# An antibody Fv against a VapC family toxin

How can an antibody grip a surface where charges, exposed backbone and greasy side chains lie close together? This site on a type II toxin-antitoxin VapC family toxin from the Terrabacteria group posed that problem. Charged residues such as arginine, glutamate and lysine sat among leucines and alanines on helices and loops, so a binder had to cover nonpolar surface without stranding polar groups.

All structures and effects described here came from computation, and none was measured in an experiment.

Target sequence: MSKWVLDASALLVLLNREPGSDKVEEALAKGASVTAVNLSEVVAKLNDAGMPEQAIRQALGALPMTVVDFDEDLAYRAGLLRQATRGAGLSLGDRACLALAQRTGVAALTADRGWTTLKVNVSVRAVR

Starting Fv: VH: EVQLVESGGGLVQPGGSLRLSCAASGFTLSDRLIHWVRQAPGKGLEWVAYIYPSRSSTDYADSVKGRFTISADTSKNTAYLQMNSLRAEDTAVYYCARDRSKAPDLILLGLAYWGQGTLVTVSS VL: DIQMTQSPSSLSASVGDRVTITCRASQDIRFFLAWYQQKPGKAPKLLIYSASILESGVPSRFSGSGSGTDFTLTISSLQPEDFATYYCQQRDGYKITFGQGTKVEIK

Modelled complex:
């Protein structure tokens, strides 16, 4: 069972070896999930940087994380989170991460410290 | 076309100072992580310093810390390496280099862009 | 700091030989390793990034493998233009470290 839900920014911290990457590694070791929406965001970033598909699949496929489909239940949860998060300017991907954390009752891990002040019924931790 | 051009090398006595320049074209230097890498005659590559202007981040190799200062001038799209208290072991060709990544916030792919190098000789 | 140890420091080889160069990191760097070729009087040239991905324009006789702490650069059939010095490089945050280099000389 996953203990964490990662957003795209947390994954990029790990991949770019930024400060806080050790916390993401620890989360992966304890069990982590990522939505397919957040995975797509990371894939796009790496591809824009010039990384070919084979290298992207190799890098992401090596990570011990569970990719969770963005289903109808998560779509409703993410949509309903918009009111509570509208002042923070969260994307659909950000709300998908929070929606999965809400559904599973585990904490969301992000590089965006602004999430730690959100008035949502989700535990949030910043990597740095 | 991405280009990096070093200048400012020359002959200097021990204890002296030099300032190297790394002029960038084809990209906005302040958005990128720029490295200085040196190579003493007949020796290997040694990392010296980086600057990441948009992140206000710099760091140095232990061998130069306290003596060298890296900076950037965004109006000239140029990075600088101020080298003080020079020693004979600082004799090297100095290169500036940048990652191959097309995205400024991703820097993990490898140094694809290098200048031609500028020679610094520290000798009595 | 992460140390990179290359082996061998030099080797002599003939055209057509298979050449293998190794690089060992002092701690796990996953696949974040690059290989460079350098010829006398020239800047280094990126050959391989992400341990195994060839840079554009690099001949297919070059290949990279490994992950974690042990990495290998292989030249499957050495050509006259491949006599050069080769370096591995890793990144720890924004700081980077090179191996000490491997000089490939004509026999």
């Amino acid at each position: 069972m996953s203990k964490w839900v990662l957003d795209a920014s947390a994954l990029l911290v790990l991949l770019n070896r930024e400060p806080g990457s050790d916390k993401v590694e620890e989360a992966l070791a304890k069990g982590a999930s990522v939505t397919a929406v957040n995975l797509s965001e990371v894939v796009a970033k790496l591809n824009d940087a010039g990384m070919p598909e084979q290298a992207i699949r190799q890098a992401l496929g090596a990570l011990p994380m569970t990719v969770v489909d963005f289903d109808e239940d998560l779509a409703y949860r993410a949509g309903l989170l918009r009111q509570a998060t509208r002042g923070a300017g969260l994307s659909l991907g950000d709300r998908a991460c929070l929606a999965l954390a809400q559904r599973t009752g585990v904490a969301a891990l992000t590089a965006d410290r602004g999430w730690t002040t959100l008035k949502v019924n989700v535990s949030v931790r910043a990597v740095r | 076309e991405v280009q990096l051009v070093e200048s400012g090398g020359g002959l200097v006595q021990p204890g002296g100072s030099l300032r190297l320049s790394c002029a960038a074209s084809g990209f906005t230097l302040s958005d990128r992580l720029i490295h200085w890498v040196r190579q003493a005659p007949g020796k290997g590559l040694e990392w010296v310093a980086y600057i990441y202007p948009s992140r206000s981040s710099t760091d140095y190799a232990d061998s130069v810390k306290g003596r060298f200062t890296i900076s950037a001038d965004t109006s000239k799209n140029t990075a600088y390496l101020q080298m003080n208290s020079l020693r004979a072991e600082d004799t090297a060709v100095y290169y500036c280099a940048r990652d191959r990544s097309k995205a400024p916030d991703l820097i993990l792919l490898g140094l694809a862009y290098w200048g031609q190098g500028t020679l610094v000789t520290v000798s009595s | 700091d992460i140390q990179m140890t290359q082996s061998p420091s030099s080797l002599s080889a003939s055209v057509g030989d298979r050449v293998t160069i190794t690089c060992r990191a002092s701690q796990d760097i996953r696949f974040f390793l690059a290989w460079y070729q350098q010829k006398p009087g020239k800047a280094p040239k990126l050959l391989i990034y992400s341990a195994s991905i060839l840079e554009s324009g690099v001949p297919s006789r070059f290949s990279g493998s490994g992950s974690g702490t042990d990495f290998t650069l292989t030249i499957s059939s050495l050509q006259p233009e491949d006599f050069a010095t080769y370096y591995c490089q890793q990144r720890d945050g924004y700081k980077i470290t090179f191996g000490q280099g491997t000089k490939v000389e004509i026999k």

Binder residues are marked HC (heavy chain) or LC (light chain), and unmarked residues belong to the target. Numbering runs sequentially along each chain rather than following an antibody scheme. Each round modified the running best and was compared with it.

## The light chain's polar contacts

Round 1 combined LC Y49R and LC R91H. LC Tyr49, in the framework, grazed Gly50 and Pro52, while LC Arg91 in CDR-L3 hydrogen-bonded with the backbone of Asn16 and, through its own backbone, with Arg17. The pair was predicted to weaken binding greatly, and the model could not place the variant reliably. Histidine may have been too short to reach Asn16, but either change could have been responsible.

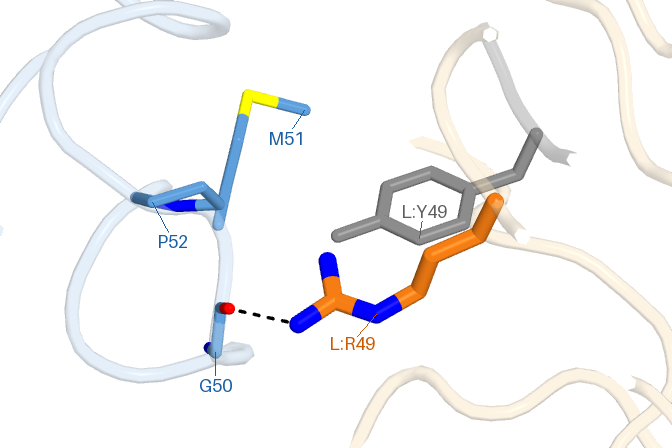
LC Y49R beside target Gly50, Met51 and Pro52, with the old side chain gray, the new one orange and target residues blue. These views use one predicted model apiece and draw its polar contacts as dashes; the text counts only contacts that most of the models share.

Round 2 tried LC R30E in CDR-L1, where the arginine formed a salt bridge with Glu25. This was expected to reduce affinity. No dependable pose emerged, but putting a negative charge opposite Glu25 probably turned attraction into repulsion.

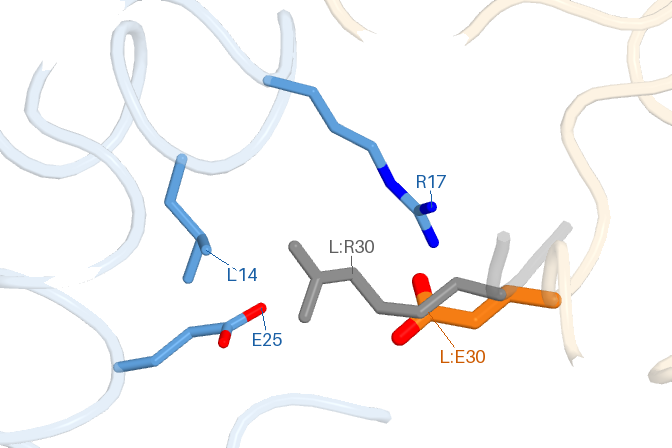
LC R30E with target Leu14, Arg17 and Glu25.

## CDR-H3 and the helical surfaces

In round 3, HC L106V shortened a CDR-H3 side chain that lay against Lys45, Leu46 and Ala49. The modelled interface improved greatly, and this became the running best. The valine kept Lys45 and Ala49 but no longer reached Leu46. Elsewhere, LC Arg91 settled against Arg17, LC Phe31 left Ala59, and HC Arg55 approached the like-charged Arg128. The compact valine may have let the loop sit more comfortably on the helix.

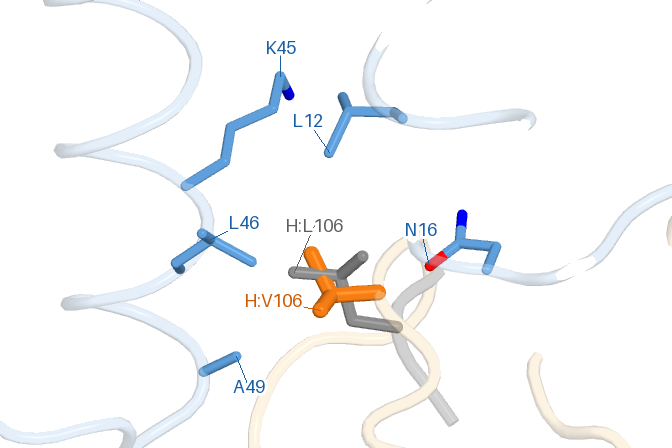
HC L106V with target Leu12, Asn16, Lys45, Leu46 and Ala49.

Round 4 made LC F31G, removing a CDR-L1 ring that now only brushed Leu15 and Leu63. Predicted binding was essentially unchanged, and the change was not kept. The glycine made no lasting contact and the binder shifted. HC Val106 and HC Leu108 found Leu46 and Leu15, perhaps offsetting lost contacts at Ala49, Arg17 and Asn16.

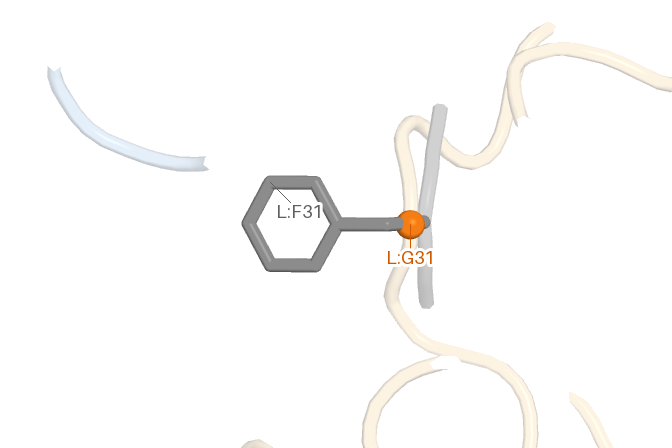
LC F31G, with the earlier binder overlaid on the new pose and no target residue near enough to draw.

## Around Arg17 and Ala49

Round 5 paired LC D28W with LC D92G. LC Asp28 in CDR-L1 had no persistent target contact, and LC Asp92 in CDR-L3 by then only skimmed Arg17. By the model, the variant was more likely to bind, and both changes entered the running best. LC Gly92 hydrogen-bonded to Arg17 through its backbone, LC Phe31 gained Leu63, and the tryptophan found no stable partner. The backbone bond may have helped, though neither change was tested alone.

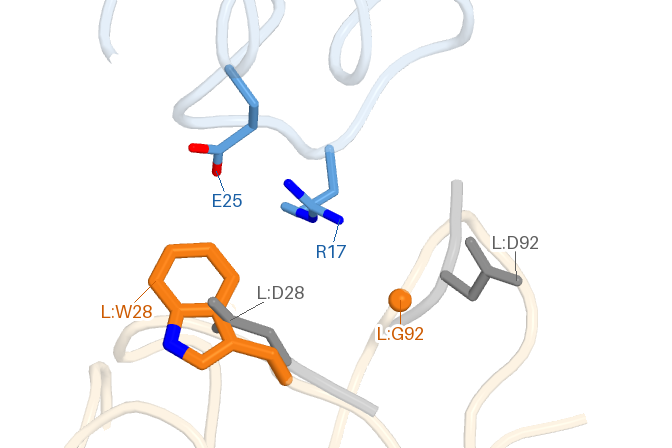
LC D92G and LC D28W with target Arg17 and Glu25.

Round 6 introduced HC K102Y in CDR-H3. The lysine rested on Ala49 and shared a backbone-to-backbone hydrogen bond with it. A large reduction in affinity was expected. The tyrosine kept those contacts and added Gly50, but HC Leu108 traded Ala49 for Leu15, LC Tyr49 left Met51, and LC Gly92 lost its bond to Arg17. Accommodating the ring may have disturbed the wider interface.

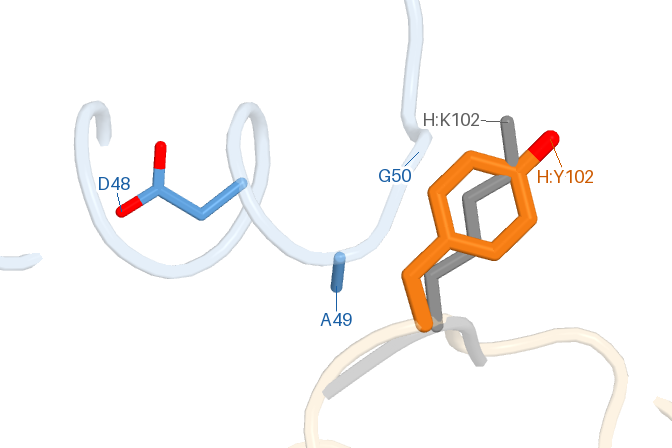
HC K102Y with target Asp48, Ala49 and Gly50.

Round 7 brought together HC D105I and LC I53T. HC Asp105 formed a salt bridge with Lys45 and a backbone hydrogen bond to Asn16, while LC Ile53 in CDR-L2 leaned on Ala55. The modelled interface deteriorated sharply, leaving no trustworthy pose. Isoleucine cannot pair with lysine's charge, and threonine offers less nonpolar surface, so both changes were plausible causes.

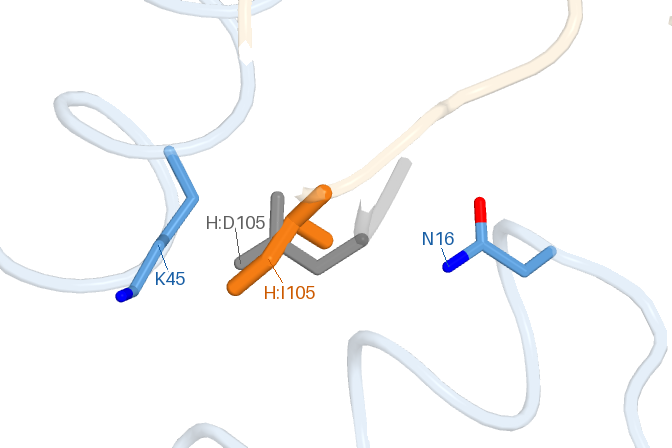
HC D105I with target Asn16 and Lys45.

## CDR-L1 and CDR-L3 near Glu25

Round 8 tested LC R30V with LC R91Y, replacing the arginines that bonded to Glu25 and the Asn16 backbone, respectively. The variant was far less likely to bind, by the model, and its position on the target was uncertain. Losing both long, positive hydrogen-bond donors probably mattered, although their shares could not be separated.

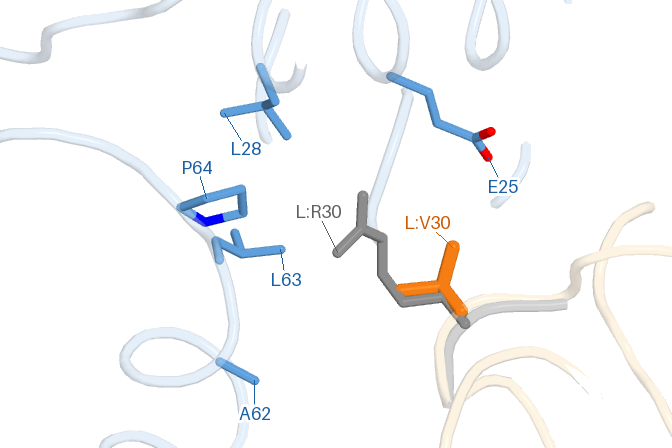
LC R30V with target Glu25, Leu28, Ala62, Leu63 and Pro64.

In round 9, LC R30K accompanied LC F31M. LC Arg30 was paired with Glu25, and LC Phe31 lay against Ala62 and Leu63. Binding was predicted to weaken substantially. The lysine made only glancing contact with Glu25, the methionine touched Ala59 instead, and LC Gly92 lost its bond to Arg17. Arginine's reach and broad guanidinium group may have mattered beyond its charge, though losing the ring could also have contributed.

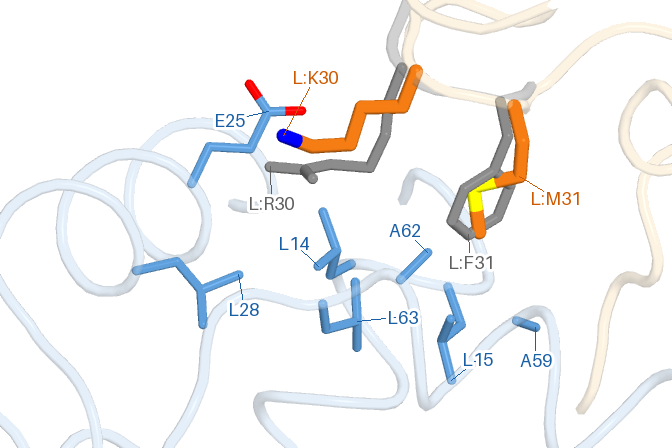
LC R30K and LC F31M with target Leu14, Leu15, Glu25, Leu28, Ala59, Ala62 and Leu63.

## The third CDR loops

Round 10 applied HC G110Y and LC G92D. HC Gly110 had no regular target contact, while the LC Gly92 backbone bonded to Arg17. The pair was expected to reduce affinity markedly. The aspartate formed a salt bridge with Arg17 and the tyrosine found no partner, while contacts with Ala49, Met51 and Leu63 were lost elsewhere. Either change might have distorted its loop, and the salt bridge did not compensate.

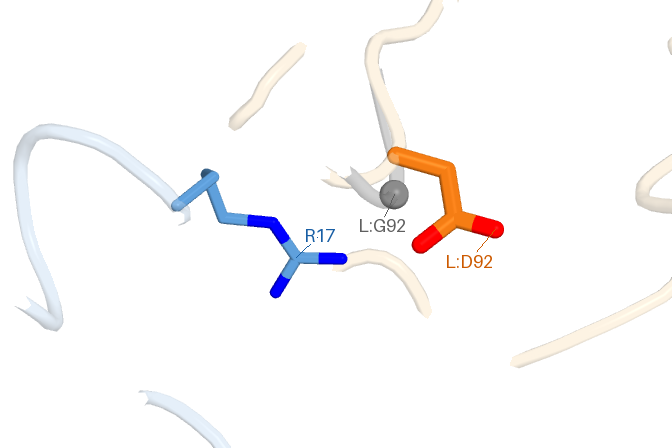
LC G92D with target Arg17.

Round 11 was the reversal HC V106L, at the valine touching Lys45 and Ala49. The modelled interface deteriorated greatly. The leucine contacted Leu46 and Ala49, HC Leu108 lost Ala49 and Met51, and LC Phe31 lost Leu63, although HC Leu109 picked up Met51. Together with round 3, this suggested that the longer side chain hindered the loop's fit.

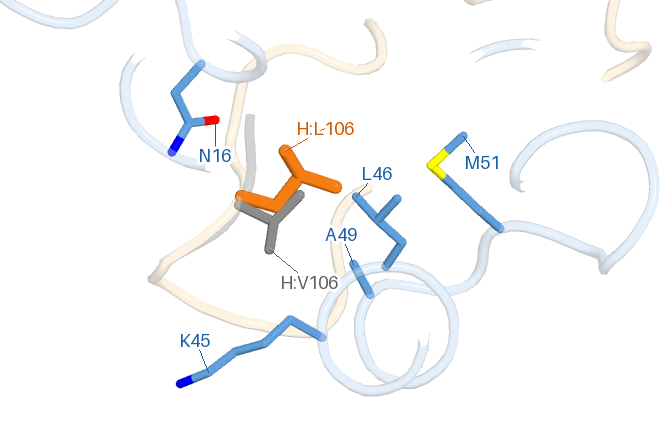
HC V106L with target Asn16, Lys45, Leu46, Ala49 and Met51.

Round 12 joined LC R91K to LC G92Y. LC Arg91 bonded to the Asn16 backbone, and LC Gly92 used its own backbone to bond to Arg17. These changes were predicted to strengthen binding and were carried into the running best. Both hydrogen bonds survived, and the tyrosine also lay against Arg17, though LC Tyr49 lost its hold on Met51. Aromatic rings pair well with arginine, a plausible source of the gain, but the lysine may have contributed.

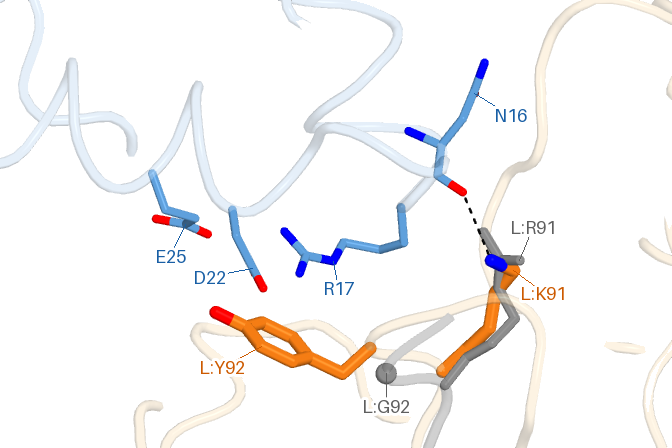
LC G92Y and LC R91K with target Asn16, Arg17, Asp22 and Glu25.

## The framework edge and neighboring loops

Round 13 made LC Y49N, where the tyrosine lightly touched Met51, Pro52 and Ala55. The model rated binding much less likely. The asparagine held no contact and the binder shifted, losing the HC Arg100 bond to the Gly50 backbone and the contacts of HC Leu108 with Ala49 and LC Trp28 with Glu25. New contacts by CDR-H3 did not make up for this. Despite its light touch, the tyrosine may have helped position the binder.

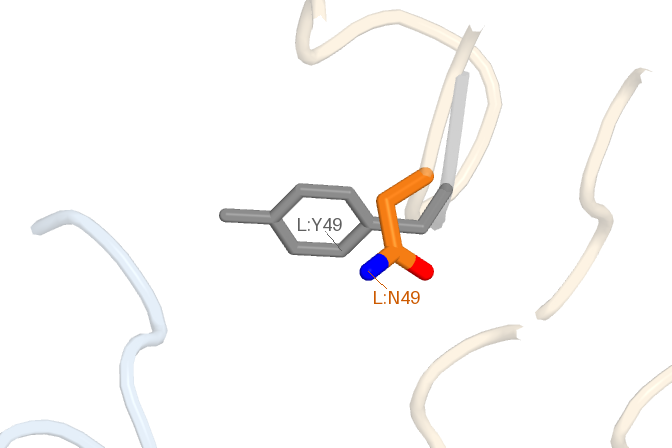
LC Y49N, with the previous binder superimposed on the new pose and no target residue within drawing range.

Round 14 restored aspartates through LC W28D and LC Y92D. LC Trp28 by now rested on Glu25, and LC Tyr92 both covered Arg17 and hydrogen-bonded to it. Affinity was expected to fall steeply. LC Asp92 formed a salt bridge with Arg17 and LC Asp28 grazed it, while LC Phe31 lost Ala62 and Leu63. Even with added backbone bonds to Arg17 from CDR-L3, charge pairing seemed a poor substitute for the rings.

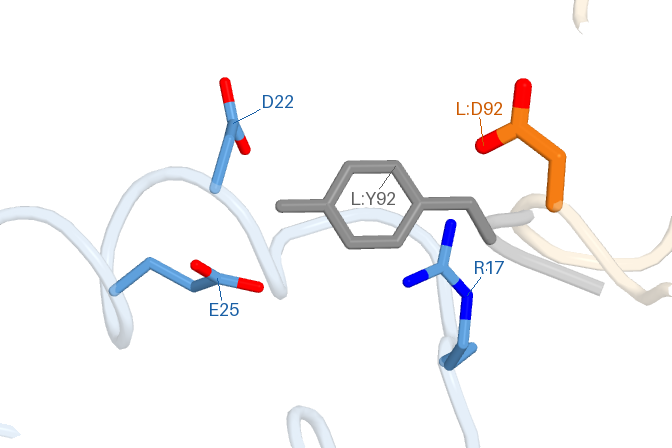
LC Y92D with target Arg17, Asp22 and Glu25.

Round 15 coupled HC S101R with LC R30T. HC Ser101 just reached Ala49, while LC Arg30 paired with Glu25 and lay along Leu63. The variant was predicted to bind far more weakly, and no reliable pose was found. Losing the salt bridge was a likely cause, consistent with the other replacements of LC Arg30, but the added HC arginine could also have crowded the helix.

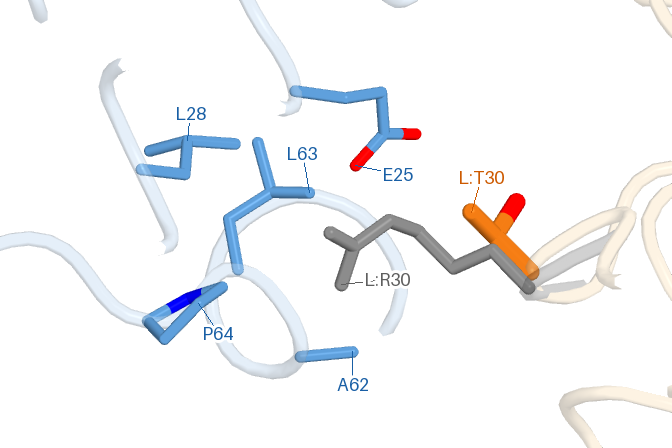
LC R30T, overlaid on the earlier design's pose, with target Glu25, Leu28, Ala62, Leu63 and Pro64.

Round 16 combined HC I107L and LC Y49F. HC Ile107 touched Asn16 and bonded to it through its backbone, while LC Tyr49 skimmed Met51, Pro52 and Ala55. The modelled interface deteriorated severely. The leucine kept the Asn16 contacts and the phenylalanine settled on Pro52, but HC Leu108 lost Ala49, LC Phe31 lost Leu63, and LC Lys91 lost its bond to Asn16. The contacts did not reveal whether the altered branching or the missing hydroxyl was responsible.

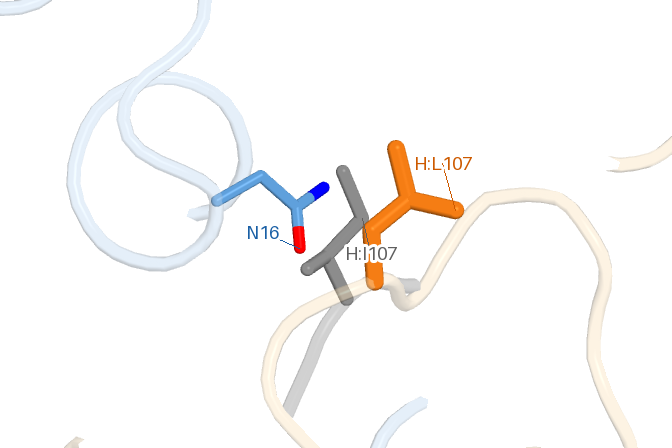
HC I107L with target Asn16.

## The whole interface

The best design overall came from round 12 and differed from the start by HC L106V, LC D28W, LC R91K and LC D92Y. It was predicted to bind much more strongly, with a confidently modelled interface.

Final Fv: VH: EVQLVESGGGLVQPGGSLRLSCAASGFTLSDRLIHWVRQAPGKGLEWVAYIYPSRSSTDYADSVKGRFTISADTSKNTAYLQMNSLRAEDTAVYYCARDRSKAPDVILLGLAYWGQGTLVTVSS VL: DIQMTQSPSSLSASVGDRVTITCRASQWIRFFLAWYQQKPGKAPKLLIYSASILESGVPSRFSGSGSGTDFTLTISSLQPEDFATYYCQQKYGYKITFGQGTKVEIK

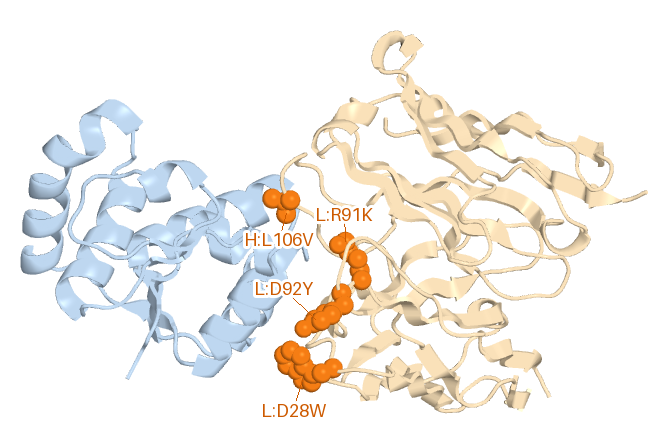
The final complex, with the target pale blue, the binder pale orange and side chains that differ from the start shown as orange spheres.

On the helix bearing Lys45 and Ala49, the predictions favored compact valine over leucine at HC 106, the best-isolated gain, and lysine over tyrosine at HC 102. The preferred design also kept HC Asp105 paired with Lys45, HC Leu108 against Ala49 and Met51, and HC Arg100 bonded to the Gly50 backbone. Tyrosine was favored at nearby LC 49.

Around Asn16 and Arg17, the predictions favored backbone hydrogen bonds from HC 105 and HC 107, a long, positive donor at LC 91, and tyrosine at LC 92 alongside LC Phe32. At Glu25 they favored LC Arg30, with LC Trp28 beside it. Much of this evidence came from paired changes. LC Phe31 covered Ala59, Ala62 and Leu63, although it had been dispensable in an earlier design.

The predictions argued against replacing LC Arg30, shrinking LC Tyr49 to asparagine, adding bulk at HC 102 or HC 106, and choosing aspartate at LC 92 merely to gain a salt bridge. They favored side chains that fitted locally while leaving the surrounding contacts intact.